# Side-chain swaps in a minibinder against a DUF192 domain-containing protein

The target is a DUF192 domain-containing protein.

Target sequence: MQRIAIWNQARTVRLSDSIEVADTSRLRVWGLLGRTKLDTGAGLWIKPSSGVHTFGMRFAIDVIGLDRHHRIVRLWQSLQPWRVTPVSTAVRSVLELPAGFVSQFDLQIGDALLLESINNEQAP

Starting binder: DEEEEEKEAVKDFGLIFGMNLAILLFMENKNKMPSKKQQKALFLNIAKLIATWYREQHNGKLDVKVYKLLMKHIGKGMKKQFKELKAAQ

This is the structural model for those sequences.
Amino acid sequence: MQRIAIWNQARTVRLSDSIEVADTSRLRVWGLLGRTKLDTGAGLWIKPSSGVHTFGMRFAIDVIGLDRHHRIVRLWQSLQPWRVTPVSTAVRSVLELPAGFVSQFDLQIGDALLLESINNEQAP
Amino acid sequence: DEEEEEKEAVKDFGLIFGMNLAILLFMENKNKMPSKKQQKALFLNIAKLIATWYREQHNGKLDVKVYKLLMKHIGKGMKKQFKELKAAQ
Repeated sequence: MQRIAIWNQARTVRLSDSIEVADTSRLRVWGLLGRTKLDTGAGLWIKPSSGVHTFGMRFAIDVIGLDRHHRIVRLWQSLQPWRVTPVSTAVRSVLELPAGFVSQFDLQIGDALLLESINNEQAP
Repeated sequence: DEEEEEKEAVKDFGLIFGMNLAILLFMENKNKMPSKKQQKALFLNIAKLIATWYREQHNGKLDVKVYKLLMKHIGKGMKKQFKELKAAQ
């Protein structure tokens, strides 16, 4: 699965380097299904997406709704299992993250994030 | 048109949501196809939960048009995903 890093706009703080990408129909459908937890710094970037549900999850998550320029336009902290957000056309993709992530980095509506692909090929 | 964009966003979200729910039921049924009765029961329970939760978000009011559109496409997504799961067995 493709992975990305998340940085603040100024590229001075790397918020995570362990975000998986769900950008195919199959990956978007599977999401975090079957997982019992998200490790610190792990997460999922679902694109496209205009909302989030947590049906079938066993733990709370933080959710960031991003516009097409990766600016935060919606935030849900500690979204409990068995919930669904409103659908919003302002949201073009979502990040699903461990509960507490938003508070840890003091993320706010209007912040822009840099989402950067991680090279999966490494010279052994 | 913003209204048409909203309808398309609801359709897409509902489709993906329904497909995810089908996978969830399949996994909870020990990776075997659930009966049609189980599928209908899940759909009805989800419909009740979504209606309740959307009313809480809108001071007891439910936008019936958006709700019905969402549930229609959740149903379509569930049917599509169960067809794929059946074909993969």

Every structure and binding outcome here comes from computation, with no experimental measurement behind it.

## Step 1: E5Y + V10A

Is the E5Y + V10A variant predicted to bind more strongly or more weakly than the starting design?

Result: More weakly, so the start remains the parent, the best design so far. In the binder's first helix, Tyr5 gains a hydrogen bond to target Arg92, but Ala10 only grazes target Val87, where Val10 sat snugly. Lost nonpolar contact may outweigh the new bond, though neither swap is tested alone.

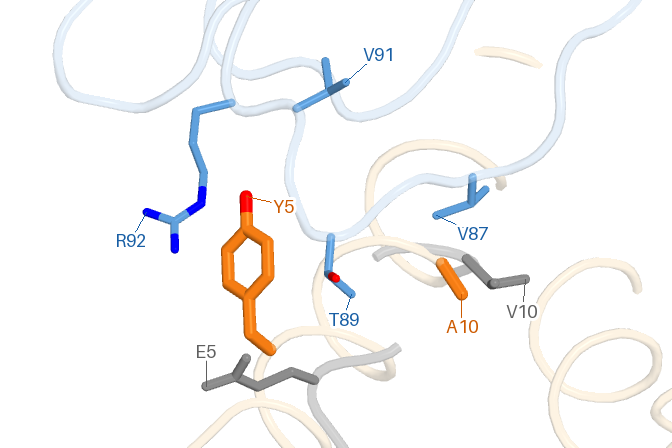
E5Y + V10A near target Val87, Thr89 and Arg92, with old side chains gray, new ones orange and target residues blue. Dashes in these pictures mark polar contacts in a single prediction; a bond that most other predictions lack is treated as absent in the text.

## Step 2: E6Y

Following E6Y, how does predicted binding compare with the parent's?

Result: It is better, and E6Y is carried forward. Binder Glu6 only brushes target Thr89, whereas Tyr6 lies against both Thr89 and Val87. The ring probably covers this loop better than a charged side chain can.

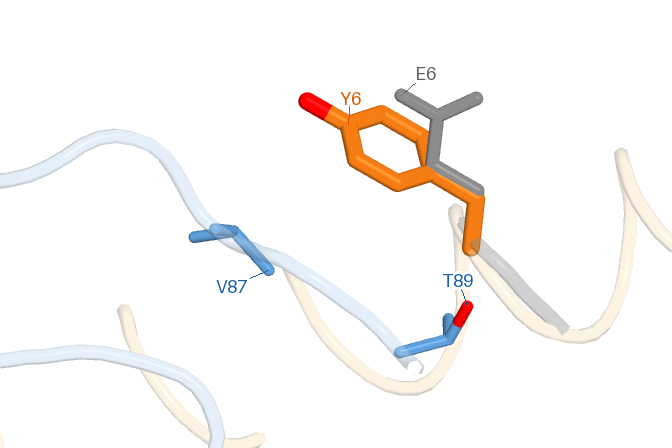
E6Y beside target Val87 and Thr89.

## Step 3: A9Y

If A9Y is introduced, does predicted binding go down?

Result: Yes, it drops. Binder Ala9 makes only glancing contacts, while Tyr9 meets target Ser50 and Thr89 and hydrogen-bonds to Arg92. These added contacts do not explain the loss.

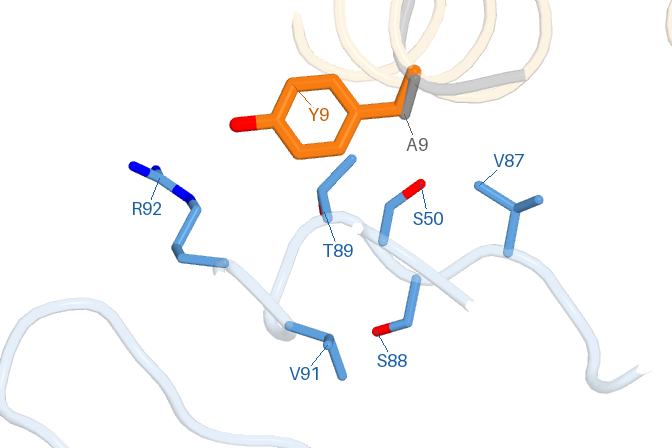
A9Y near target Ser50, Thr89 and Arg92.

## Step 4: F13R + F17Y

Is the F13R + F17Y variant expected to bind more tightly than the parent?

Result: No; predicted binding is far weaker. Binder Arg13 hydrogen-bonds to target Ser49 and Gly51 but gives up the phenylalanine's contacts with Val52 and Val84. Binder Tyr17 keeps its neighbors and adds a hydrogen bond, while binder Asp12 loses its salt bridge to target Arg28. Putting a charge on a nonpolar patch is a plausible cause, though the swaps are not separated.

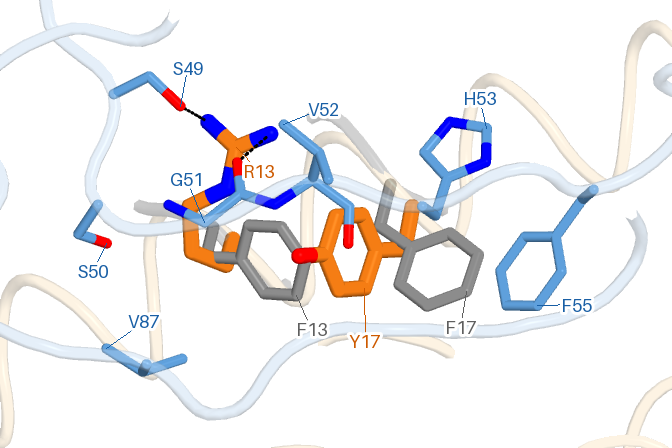
F13R + F17Y near target Ser49, Gly51, Val52, His53 and Phe55.

## Step 5: A9T

Which better describes the modelled A9T variant: a stronger binder than the parent, or a weaker one?

Result: A far weaker one. Binder Thr9 rests against target Ser50, which alanine hardly reaches, and the contacts offer no clear explanation. Since tyrosine also loses here, position 9 may need a small side chain.

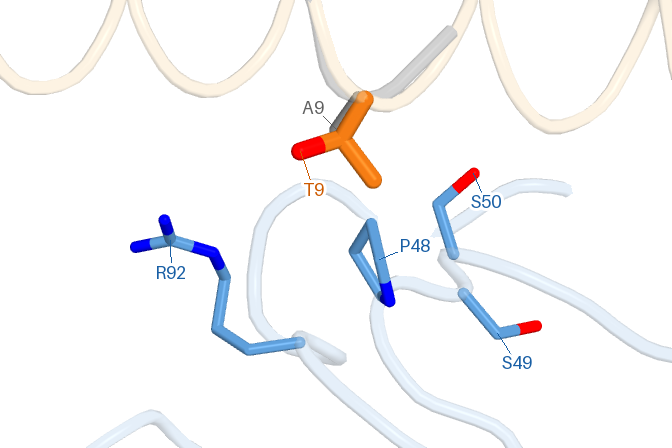
A9T near target Ser49, Ser50 and Arg92, with the old binder laid onto the new pose.

## Step 6: L21R + M27V

After L21R + M27V, how does the binder compare with the parent?

Result: It is predicted to bind far worse, and it cannot be placed reliably on the target. In the parent, Leu21 touches target Phe55, and Met27 touches target Trp30 and Leu33. Adding charge or shortening a side chain could each spoil such nonpolar contacts.

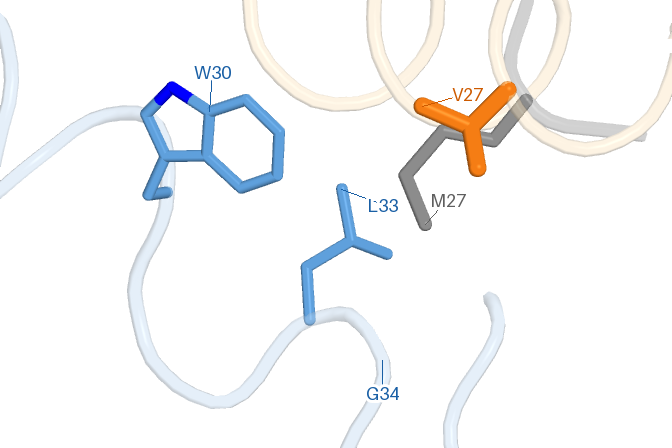
M27V near target Trp30 and Leu33, with the variant laid onto the parent's pose.

## Step 7: F17H

Does F17H lower predicted binding?

Result: Yes, it falls. Binder His17 hydrogen-bonds to target His53 but loses the phenylalanine's contacts with target Phe55 and Val84. A polar bond seems a poor trade for hydrophobic contact here.

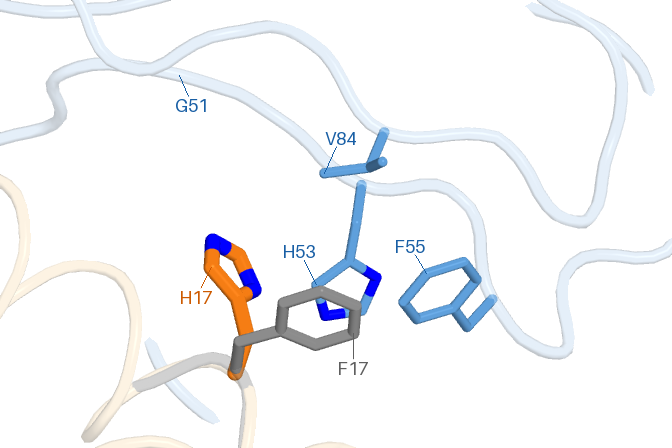
F17H near target His53, Phe55 and Val84.

## Step 8: W53Q

Is the W53Q variant predicted to bind more tightly than the parent?

Result: Yes, far more tightly, and it becomes the parent. In the binder's second helix, Gln53 keeps the tryptophan's contacts with target Arg83 and Val84 and adds hydrogen bonds to the backbone of Trp82 and Val84. Binder Glu56 also gains a salt bridge to target Arg83. An amide both donates and accepts hydrogen bonds, which probably suits this loop's backbone.

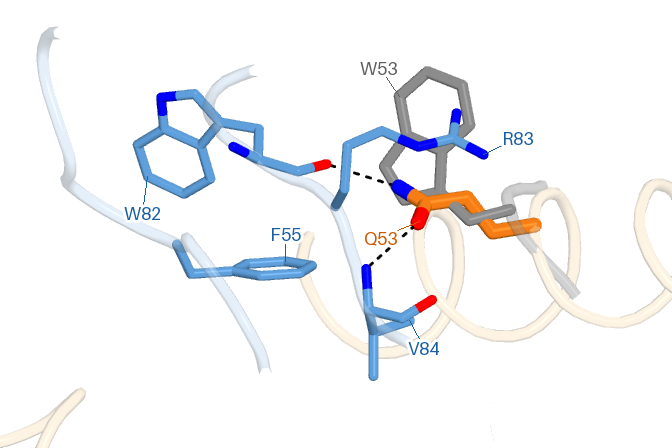
W53Q beside target Trp82, Arg83 and Val84.

## Step 9: N45D + Q57D

Does N45D + Q57D give a stronger or a weaker predicted binder?

Result: A weaker one. Binder position 45 makes no lasting target contact before or after. Binder Asp57 loses the glutamine's hydrogen bond to the backbone of target Val84 and scarcely reaches Pro86, so the shorter side chain at 57 is the likelier cause.

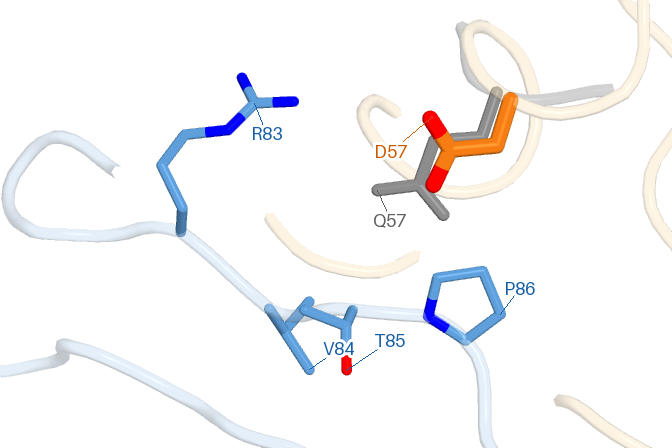
Q57D near target Val84 and Pro86.

## Step 10: Y6D + F13Y

Following Y6D + F13Y, how does computed binding compare with the parent's?

Result: It is far worse. Binder Asp6 hydrogen-bonds to target Thr89 but loses Val87. Binder Tyr13 keeps the ring's contacts and bonds to the backbone of target Val52. Uncovering that Val87 or burying a hydroxyl could each be costly.

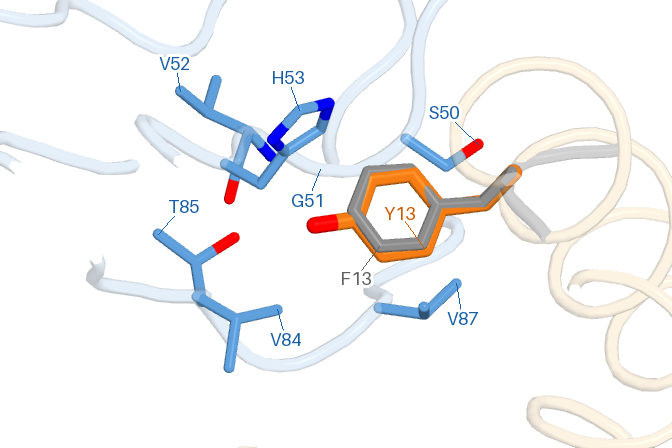
F13Y among target Gly51, Val52, Val84 and Val87.

## Step 11: L24W

With L24W, does predicted binding go down?

Result: No, it holds steady, and the parent stays. Binder Trp24 remains by target Gly56 but trades Leu33 for Trp82. Binder Asn20 gains hydrogen bonds while binder Ile16 and Met27 lose contacts, so the changes may cancel.

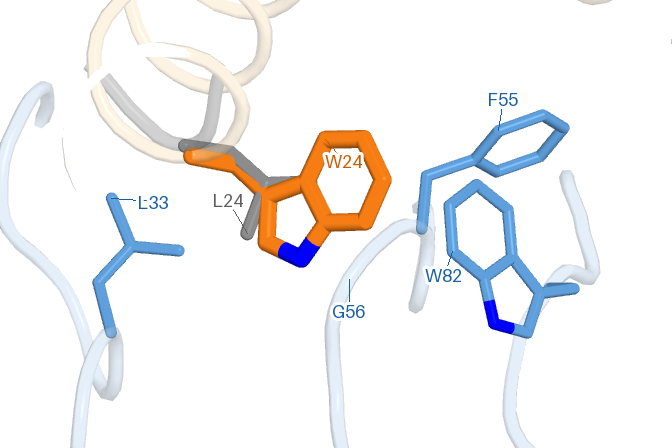
L24W near target Leu33, Gly56 and Trp82.

## Step 12: D12Y

Is the D12Y variant expected to bind more tightly?

Result: No, predicted binding is essentially unchanged. Binder Tyr12 replaces the salt bridge to target Arg28 with a hydrogen bond, which appears to serve about as well.

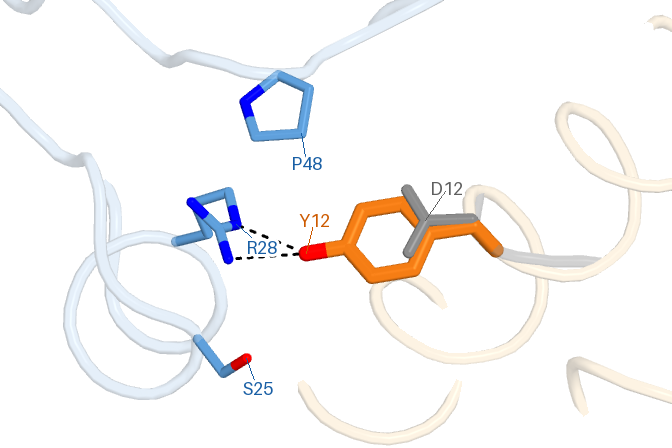
D12Y beside target Arg28.

## Step 13: Y54F

Is the Y54F variant modelled as a stronger binder or a weaker one?

Result: Neither; it is about equivalent. Binder Phe54 still touches target Val84 but loses Pro86 and the hydroxyl's bond to the Thr85 backbone. New hydrogen bonds from binder Asn20 may compensate.

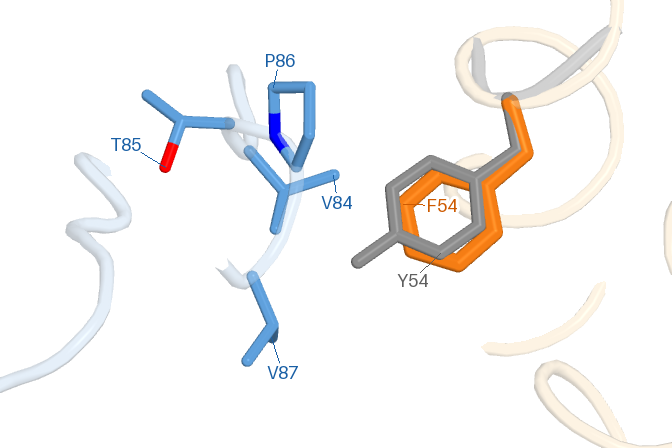
Y54F near target Val84, Thr85 and Pro86.

## Step 14: L21M + Q53E

How does predicted binding compare after L21M + Q53E?

Result: It is comparable to the parent's. Binder Met21 touches target Phe55, as leucine does. Binder Glu53 loses the backbone hydrogen bonds but takes over the salt bridge to target Arg83 from binder Glu56, perhaps offsetting the loss.

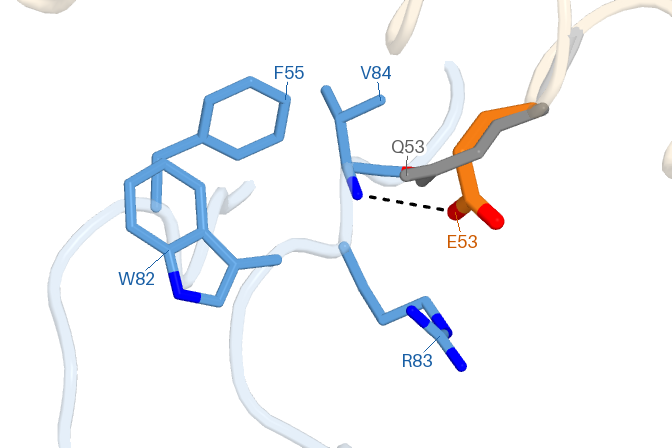
Q53E beside target Trp82, Arg83 and Val84.

## Step 15: L24W + Q53W

If L24W + Q53W is introduced, does predicted binding fall?

Result: Yes, it drops. Binder Trp24 adds contact with target Trp82, but binder Trp53 lacks the glutamine's bond to that residue's backbone, and the binder's Glu56 salt bridge disappears. L24W alone is neutral, which points to Q53W, in agreement with step 8.

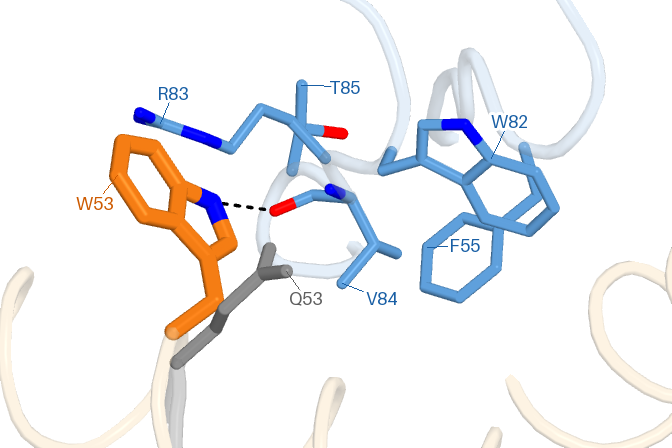
Q53W beside target Trp82, Arg83 and Val84.

## Step 16: Y6F + L24M

Does Y6F + L24M tighten computed binding?

Result: No, it is essentially unchanged. Binder Phe6 keeps the contacts with target Val87 and Thr89, suggesting that the ring matters more than the hydroxyl. Binder Met24 exchanges target Leu33 for Trp82.

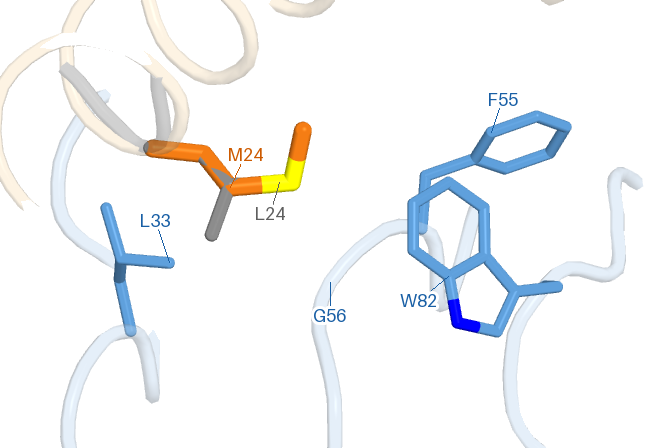
L24M near target Leu33, Gly56 and Trp82.

## Step 17: F13L + E28W

Is the F13L + E28W variant a stronger or a weaker predicted binder?

Result: A far weaker one. Binder Leu13 retains only target Gly51, losing Val52, Val84 and Val87. Binder Trp28 newly reaches target Trp82. Leucine probably cannot fill the phenylalanine's space, though its effect is not isolated.

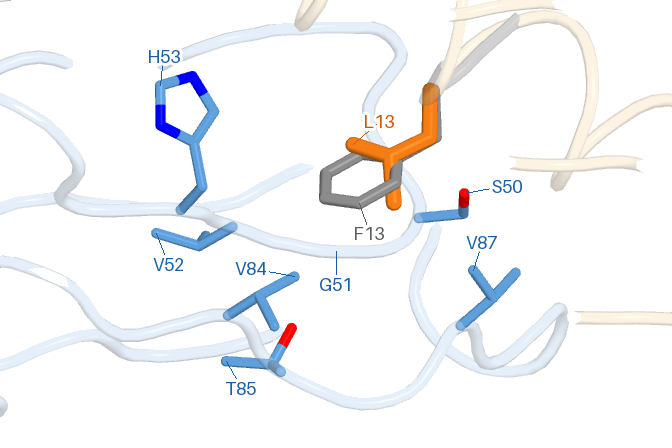
F13L among target Gly51, Val52, Val84 and Val87.

## Step 18: F17I + L24W

Following F17I + L24W, how does the binder compare with the parent?

Result: It is predicted to bind better, and both swaps are carried forward. Binder Ile17 keeps target His53 and Phe55 but loses Val84. Binder Trp24 spans target Leu33, Gly56 and Trp82, and binder Leu21 and Ile46 now reach that tryptophan too. Since L24W alone is neutral, the gain seems to need F17I, either by itself or through the pairing.

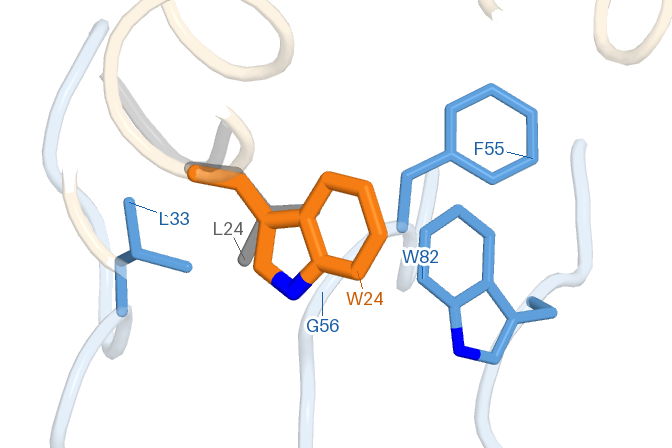
L24W near target Leu33, Phe55, Gly56 and Trp82.

## Step 19: Q57H

Does predicted binding go down with Q57H?

Result: No, it holds steady, and the parent stays. Like glutamine, binder His57 hydrogen-bonds to the backbone of target Val84 and leans on Pro86, which likely explains the tie.

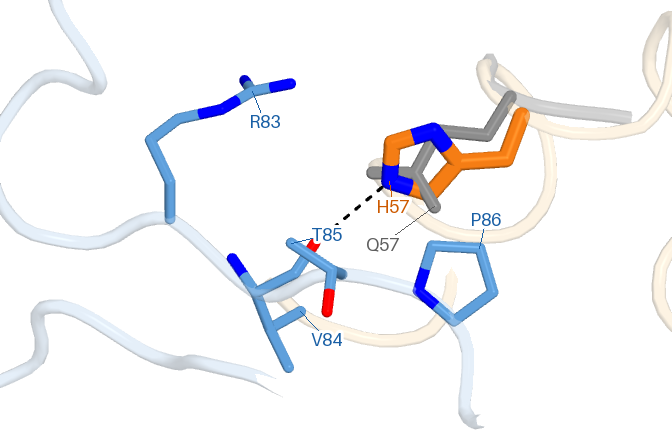
Q57H near target Val84 and Pro86.

## What this target wants from a binder

The best design carries E6Y + F17I + L24W + W53Q. It is predicted to bind far better than the start, with a confidently modelled interface.

Final binder: DEEEEYKEAVKDFGLIIGMNLAIWLFMENKNKMPSKKQQKALFLNIAKLIATQYREQHNGKLDVKVYKLLMKHIGKGMKKQFKELKAAQ

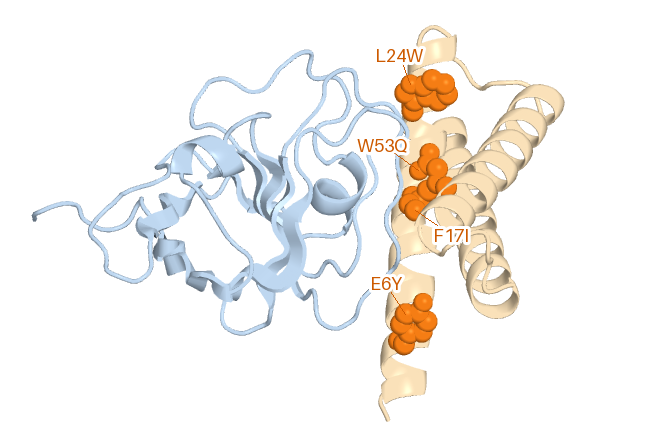
The final complex, with the target pale blue, the binder pale orange and side chains that differ from the start as orange spheres.

Along the binder's first helix, the predictions favor mostly nonpolar side chains: an aromatic ring at 6 over target Val87 and Thr89, valine at 10, and phenylalanine at 13 among target Val52, Val84 and Val87. They also favor hydrophobic residues at 17, 21, 24 and 27 against target Phe55, Trp82, Leu33 and Trp30, with binder Ile17 and Trp24 the best pairing tried.

On the second helix, they favor polar side chains that reach the target's loop from Trp82 to Pro86: glutamine at 53, or perhaps glutamate, and glutamine or histidine at 57. Binder positions 12 and 54 tolerate the swaps tried.

The predictions argue against enlarging binder Ala9, and against histidine at 17 or tryptophan at 53. Paired swaps also cast doubt on arginine at 21, aspartate at 6 or 57, and every tested replacement of Phe13. An added hydrogen bond is no guarantee of better predicted binding, especially when it costs nonpolar contact.